Biochemist: The target is a HEPN domain-containing protein from a Chloroflexota bacterium.

Target sequence: MSVEPSAIEIRRLTGVARRELADAAIPGLSPDGSFEHAYVAALTAATILIRAHGERIHGPEHHRLTFVRLGELANGRWAGSANYFQHCRVRRNRSMYDQAGGVSAAEAGELRVQAEQLLAEVRAWLRAERPGLSS

Starting minibinder: MKEWFERLEKSDFNSSDKEILRKILKDLEKAKTKEALKKIFEEKGFGLTKEAYLFFNKAFQSVLKELE

Predicted complex (target, then binder):
Amino acid sequence: MSVEPSAIEIRRLTGVARRELADAAIPGLSPDGSFEHAYVAALTAATILIRAHGERIHGPEHHRLTFVRLGELANGRWAGSANYFQHCRVRRNRSMYDQAGGVSAAEAGELRVQAEQLLAEVRAWLRAERPGLSS
Amino acid sequence: MKEWFERLEKSDFNSSDKEILRKILKDLEKAKTKEALKKIFEEKGFGLTKEAYLFFNKAFQSVLKELE
């Protein structure tokens, strides 16, 4: 642990994640748009957990490293979720390059559900283990 | 590989997950190199629910270990 966590920063990141989840659910949004918002929400929720542990991830591959760290923290409590989000990261990258079709509505819906669950779990963890940071 | 196919057919995964996983397990069965395995891991599994993806991940790790 190398950086003091800030309740103000945690609150700001929580707001970002909540807004992205709300945007992912906008009726009529394309599956690609919904997937991207849900992806950013998952990344942000993982970032909250990492920041609450006094850590920051910078530089190249920070998305991949963020999900790696999500899977390691809290004795591996989120290892399964981290593996799933890494899969989603790869899917996102592929949809940007060479696959003509975008993600499906089912893919976007699943990521949104899992991102919502991660955020809720991280917030519950903050209330239980870092109450000075939860708000 | 026969154990993984048996586990799949006994699972309560939905029909879409099972269809995707059957194709993945056939690909894993044919893979003879770590490079082929990594390609499968990186390119397959889209459309799976989280729990079905985790099943794929376990099968992949089992096959990768056997190539050692």
């Amino acid at each position: 642990m190398s950086v003091e966590p800030s309740a103000i920063e945690i609150r700001r990141l929580t707001g970002v994640a909540r807004r992205e989840l709300a945007d992912a659910a906008i009726p009529g949004l394309s599956p690609d748009g919904s997937f991207e918002h849900a992806y950013v929400a998952a990344l942000t929720a993982a970032t909250i957990l990492i920041r609450a542990h006094g850590e920051r991830i910078h530089g190249p591959e920070h998305h991949r490293l963020t999900f790696v760290r999500l899977g390691e923290l809290a004795n591996g409590r989120w290892a399964g979720s981290a593996n799933y989000f890494q899969h989603c990261r790869v899917r996102r990258n592929r949809s940007m390059y060479d696959q003509a079709g975008g993600v499906s509505a089912a893919e976007a819906g699943e990521l949104r559900v899992q991102a919502e669950q991660l955020l809720a779990e991280v917030r519950a963890w903050l209330r239980a283990e870092r109450p000075g940071l939860s708000s | 590989m026969k154990e993984w196919f048996e586990r799949l057919e006994k699972s309560d995964f939905n029909s879409s997950d099972k269809e995707i996983l059957r194709k993945i397990l056939k690909d894993l069965e044919k893979a003879k190199t770590k490079e082929a395995l990594k390609k499968i891991f990186e390119e397959k599994g889209f459309g799976l629910t989280k729990e079905a993806y985790l099943f794929f991940n376990k099968a992949f790790q089992s096959v990768l270990k056997e190539l050692e």

Structural biologist: Every structure and binding effect we discuss is predicted, not measured.

Biochemist: What does Glu42Phe + Glu43Tyr do? Both binder glutamates, in helix 3, graze target Arg94, and Glu42 also brushes Val90.

Structural biologist: It is predicted to be severely damaging, so the starting design remains the baseline. No reliable pose emerges. Two aromatic rings may be too bulky here, or losing negative charge near an arginine may matter.

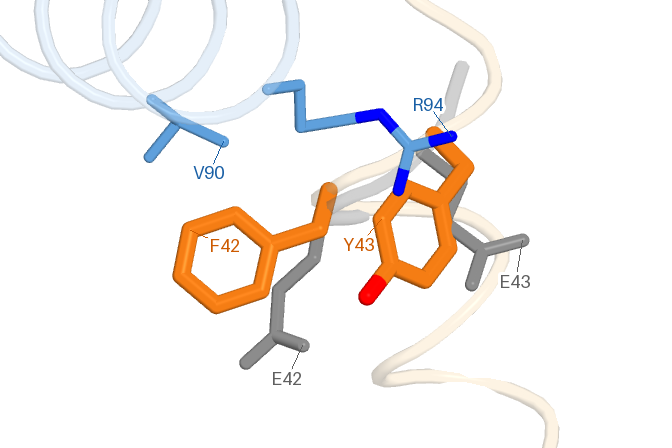
Glu42Phe + Glu43Tyr overlaid on the earlier pose near Val90 and Arg94, with old side chains gray, new ones orange and target residues blue. Only one of the repeated predictions is pictured each time, with dashes for its possible hydrogen bonds; the description keeps to bonds found in a majority of the models.

Biochemist: And Glu51Arg + Tyr53Phe, in helix 4? Glu51 has no stable contact, while Tyr53 lies against target Tyr84 and His87.

Structural biologist: The calculation favors it, and it becomes the baseline. Phe53 keeps both partners and adds target Asn83; Arg51 makes no lasting contact. Binder Phe41 and Glu42 gain contact with target His87 and Val90 respectively, while binder Phe46 loses Arg94. Shedding the hydroxyl may seat the ring better, though either substitution could be responsible.

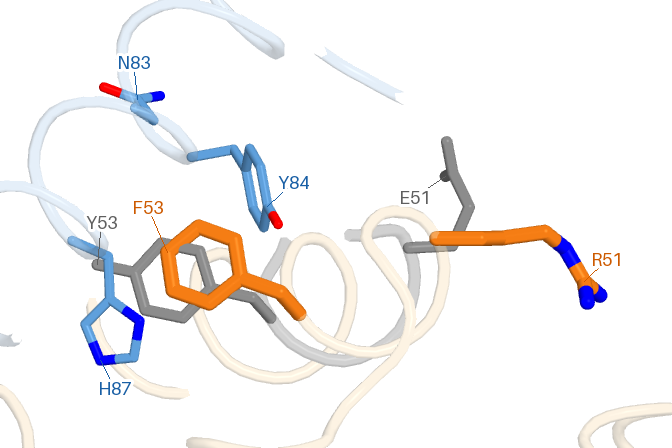
Tyr53Phe + Glu51Arg, with target Asn83, Tyr84 and His87.

Biochemist: What about Glu42Asn + Gln61Glu? Glu42 now rests on target Val90, and Gln61, in helix 4, has no steady partner.

Structural biologist: This is expected to be a stronger binder, and both are carried forward. Asn42 retains Val90, and Glu61 just reaches target Asn83. A neutral amide may suit the nonpolar valine better than a carboxylate, but the two effects can't be separated.

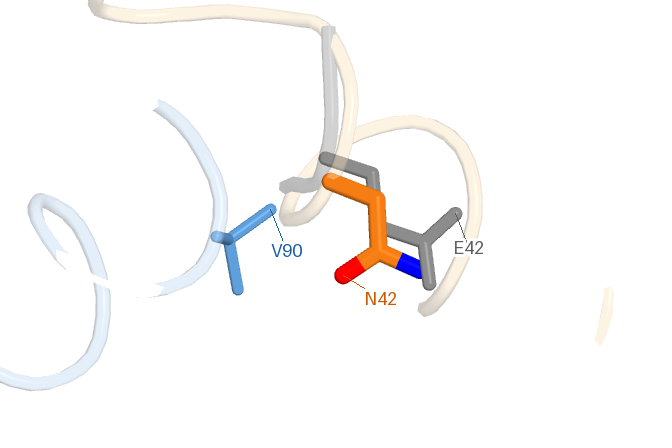
Glu42Asn, with target Val90.

Biochemist: Phe55Leu changes a helix 4 residue with no regular target contact. What happens?

Structural biologist: It is predicted to strengthen binding and joins the baseline. Leu55 also stays off the target, so contacts don't explain the gain.

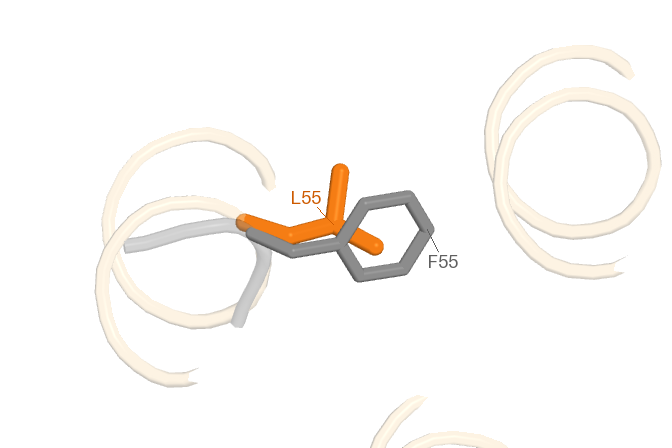
Phe55Leu, with no target residue close enough to draw.

Biochemist: How about Lys30Asn + Lys44Ser? Lys30, in helix 2, has no stable contact; loop residue Lys44 makes a backbone hydrogen bond to target His87.

Structural biologist: The calculation disfavors the pair, so the baseline stands. Ser44 keeps that bond and Asn30 gains no partner, leaving no evident cause at the interface.

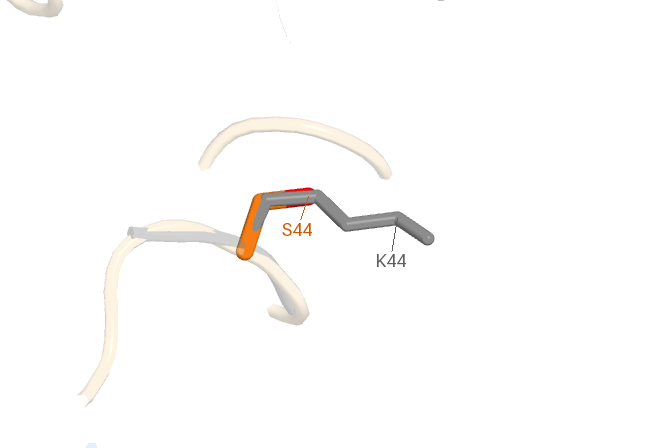
Lys44Ser, with no target residue near enough to show.

Biochemist: And Ile24Val + Lys44Ser? Ile24, also in helix 2, has no steady contact, and Lys44 has its bond to target His87.

Structural biologist: By the model, this variant is more likely to bind, and it becomes the baseline. The contacts are unchanged and offer no explanation. Since both variants carry Ser44, their difference presumably comes from positions 24 and 30.

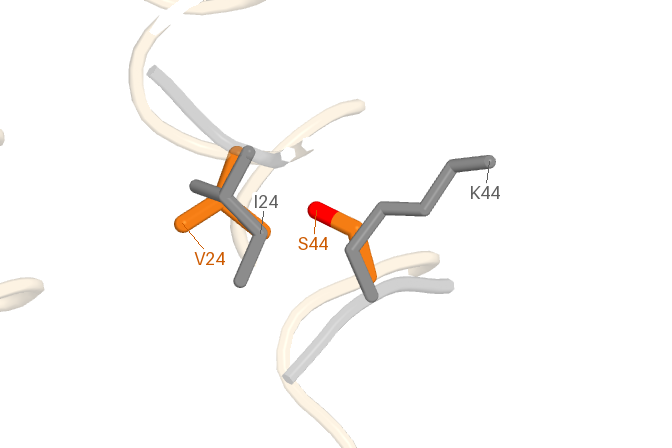
Lys44Ser + Ile24Val, with no target residue within drawing range.

Biochemist: What of Phe41Tyr? In helix 3, Phe41 packs against target His87 and Val90, with a backbone hydrogen bond to His87.

Structural biologist: It is predicted to be tolerated, with essentially no change, so the baseline keeps phenylalanine. Tyrosine preserves those contacts, suggesting the ring does the work and the hydroxyl adds little.

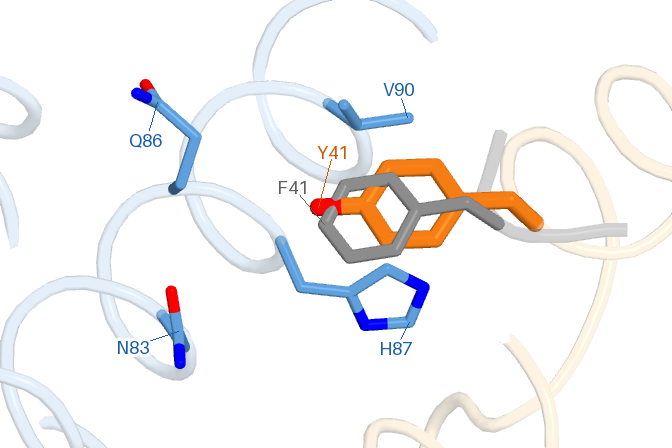
Phe41Tyr, with target Asn83, Gln86, His87 and Val90.

Biochemist: Take Lys50Asp + Asn57His, in helix 4. Lys50 hydrogen-bonds to target Ser81, packs against it, Tyr84 and Gln114, and has a backbone bond to Glu110. Asn57 touches target Asn83.

Structural biologist: A far weaker binder is expected, and neither is kept. The model cannot place it confidently. Aspartate probably lacks lysine's reach and brings negative charge near Glu110, although the larger histidine may contribute.

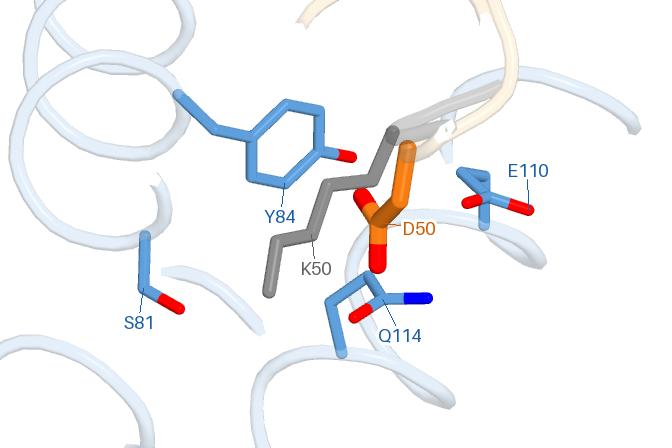
Lys50Asp overlaid on the earlier pose, with target Ser81, Tyr84, Glu110 and Gln114.

Biochemist: And Phe46Met + Asn57Asp? Loop residue Phe46 currently contacts target His87, Val90, Arg91 and Arg94, while Asn57 lies against Asn83.

Structural biologist: That is predicted to weaken binding, and the baseline holds. Asp57 adds a hydrogen bond to target Asn83, but Met46 loses Val90 and Arg94. A flexible chain may cover this patch less well than a flat ring, though Asp57 could share the blame.

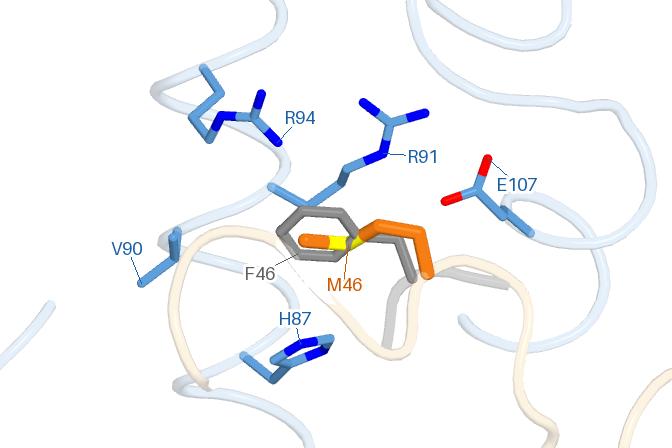
Phe46Met, with target His87, Val90, Arg91, Arg94 and Glu107.

Biochemist: What does Phe46Ile + Phe56Asp give? Phe46 has those same partners, and Phe56, in helix 4, only skims target His87.

Structural biologist: The calculation strongly disfavors it, and both are dropped. There is no dependable pose. Branched isoleucine may fit the ring's site poorly, and aspartate at 56 could disturb the binder's own packing.

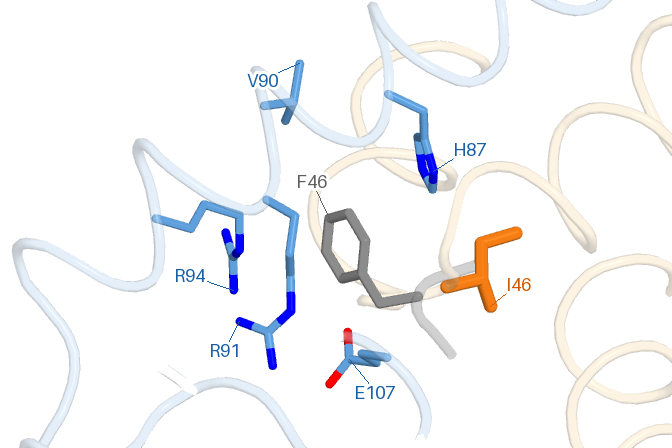
Phe46Ile overlaid on the earlier pose, with target His87, Val90, Arg91, Arg94 and Glu107.

Biochemist: How does Phe41Leu + Glu61Val fare? Phe41 contacts target His87 and Val90, and Glu61 now hydrogen-bonds to Asn83.

Structural biologist: It is much less likely to bind, by the model, so the baseline stays. Leu41 merely grazes target His87, Val61 has no steady partner, and binder Asn57 loses Asn83. Leucine probably fills the space poorly, while valine's side chain cannot hydrogen-bond.

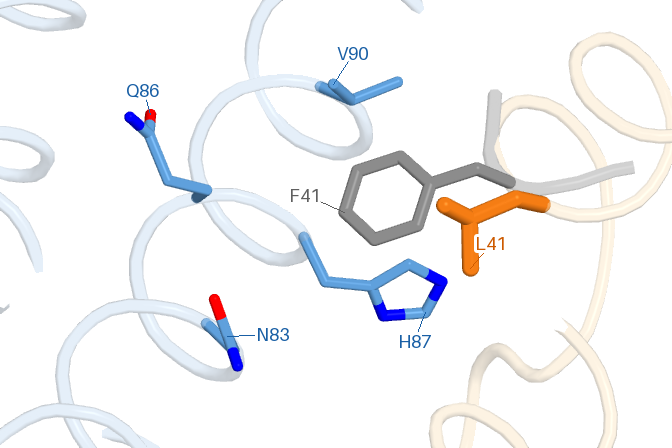
Phe41Leu, with target Asn83, Gln86, His87 and Val90.

Biochemist: And Phe53His + Leu54Phe? In helix 4, Phe53 sits against target Asn83, Tyr84 and His87, and Leu54 against Gly80.

Structural biologist: The prediction is for much weaker binding, and neither is adopted. His53 loses target Asn83 and Phe54 comes away from Gly80, although binder Phe41 picks up Gln86. Histidine may be too small and polar, or phenylalanine too bulky for the surface at the glycine.

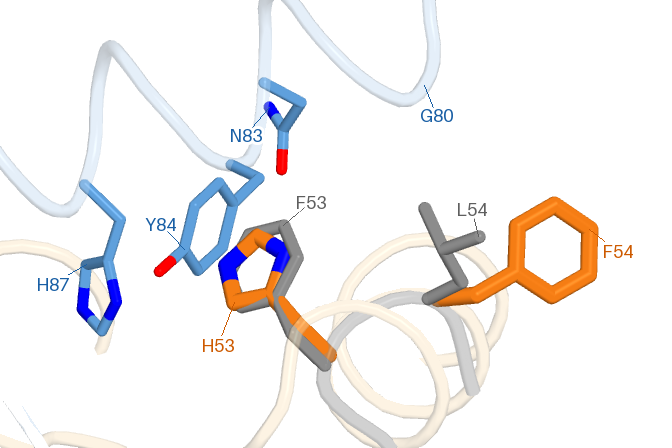
Phe53His + Leu54Phe, with target Gly80, Asn83, Tyr84 and His87.

Biochemist: What about Phe41Leu + Gly47Ala? Phe41 rests on target His87 and Val90, and loop residue Gly47 lightly touches Glu107.

Structural biologist: This is predicted to be highly damaging, leaving the baseline unchanged. No convincing pose appears. Both Leu41 variants fare badly, which implicates the lost ring without isolating it; alanine may also restrict the loop's backbone.

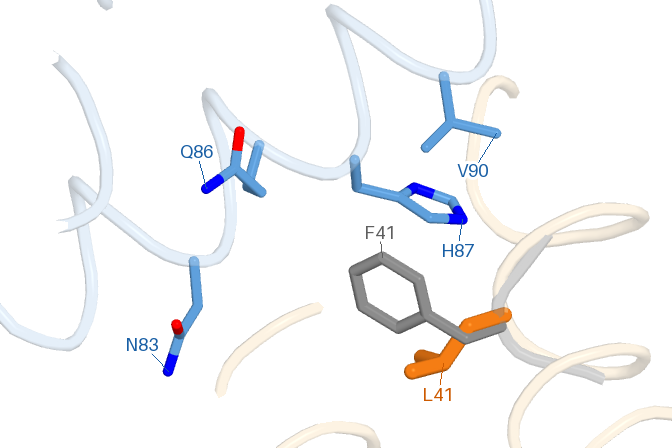
Phe41Leu overlaid on the earlier pose, with target Asn83, Gln86, His87 and Val90.

Biochemist: And Phe46Tyr alone, where the ring meets target His87, Val90, Arg91 and Arg94?

Structural biologist: A weaker binder is expected, so Phe46 stays. Like methionine, tyrosine retains only His87 and Arg91. Its hydroxyl may shift the ring, suggesting that this site selects for phenylalanine's shape and that being aromatic is not enough.

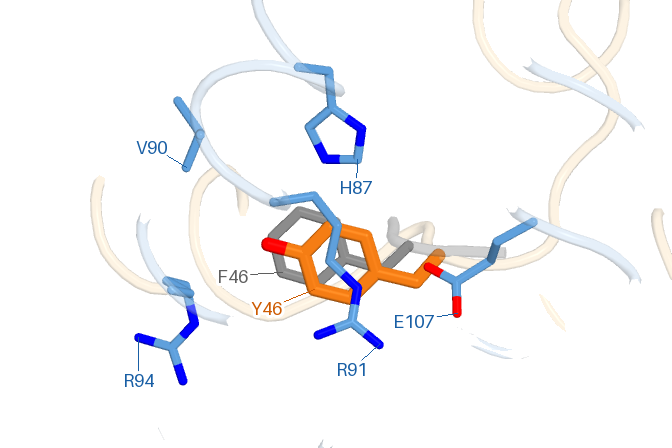
Phe46Tyr, with target His87, Val90, Arg91, Arg94 and Glu107.

Biochemist: Consider Ser44Asp + Lys50Leu. Ser44 has the backbone bond to target His87, and Lys50 engages Ser81, Tyr84, Glu110 and Gln114.

Structural biologist: It is heavily disfavored by the calculation and is set aside. The binder's placement becomes uncertain. Leucine, like aspartate, lacks lysine's length and amino group, which may be the shared problem, but Asp44 could also unsettle the loop.

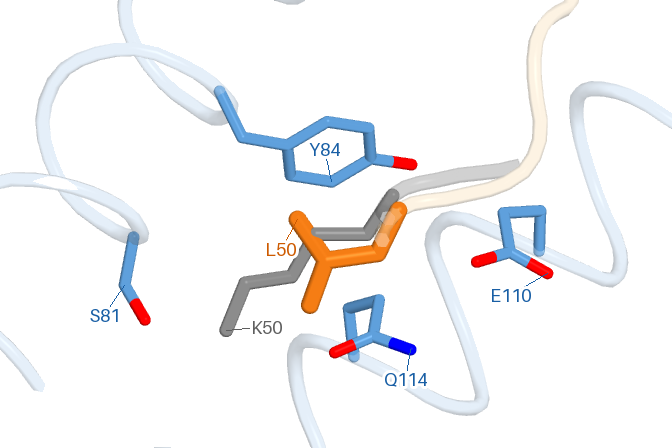
Lys50Leu overlaid on the earlier pose, with target Ser81, Tyr84, Glu110 and Gln114.

Biochemist: What does Trp4Phe + Ser15Asp do? These residues, in helices 1 and 2, have no lasting target contact.

Structural biologist: The pair is predicted to be advantageous and enters the baseline. Neither new residue engages the target steadily, so any benefit is probably indirect, perhaps through the binder's fold.

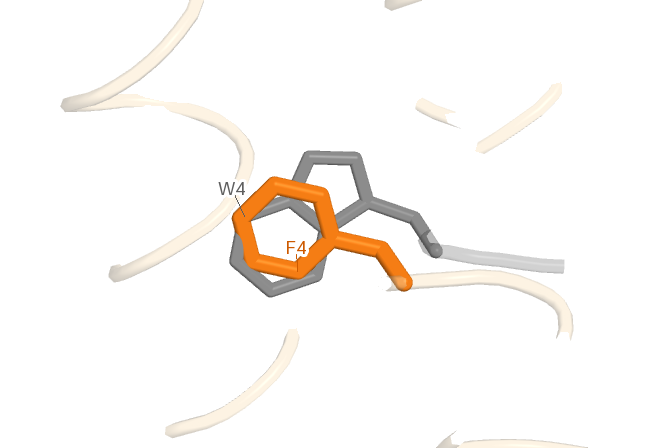
Trp4Phe, with no target residue close enough to appear.

Biochemist: Which design is best overall?

Structural biologist: That last variant, which the calculation favors greatly over the start, with a confidently predicted interface. It carries Trp4Phe + Ser15Asp + Ile24Val + Glu42Asn + Lys44Ser + Glu51Arg + Tyr53Phe + Phe55Leu + Gln61Glu.

Final sequence: MKEFFERLEKSDFNDSDKEILRKVLKDLEKAKTKEALKKIFNESGFGLTKRAFLLFNKAFESVLKELE

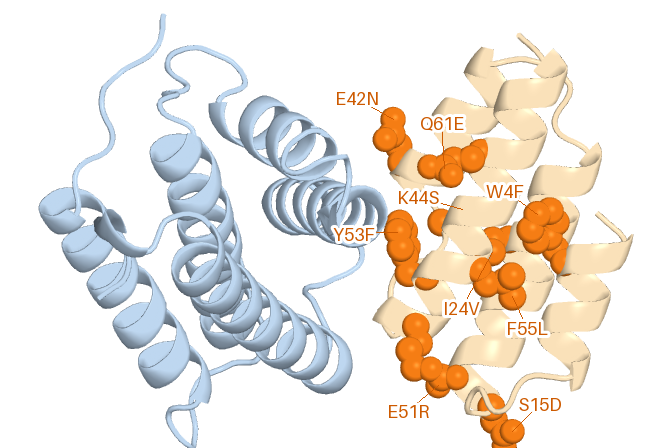
The whole final complex, with the target pale blue, the binder pale orange and side chains that differ from the start as orange spheres.

Biochemist: What does this target want from a binder?

Structural biologist: The predictions favor aromatic rings around target His87: phenylalanine or tyrosine at binder position 41, phenylalanine at 46 reaching Val90, Arg91 and Arg94, and phenylalanine at 53 against Asn83 and Tyr84. They also favor the long, positively charged Lys50, bonded to target Ser81 and Glu110, and Leu54 against Gly80. Polar binder residues complete the interface: Asn57 and Glu61 hydrogen-bond to target Asn83, Asn42 meets Val90, Thr49 meets Glu110, and Ser44 makes a backbone bond to His87.

The calculation disfavors tyrosine at 46. From paired substitutions, and so less certainly, it also argues against aliphatic replacements at 41 or 46, shorter residues at 50, rings at 42 and 43, and histidine at 53 with phenylalanine at 54.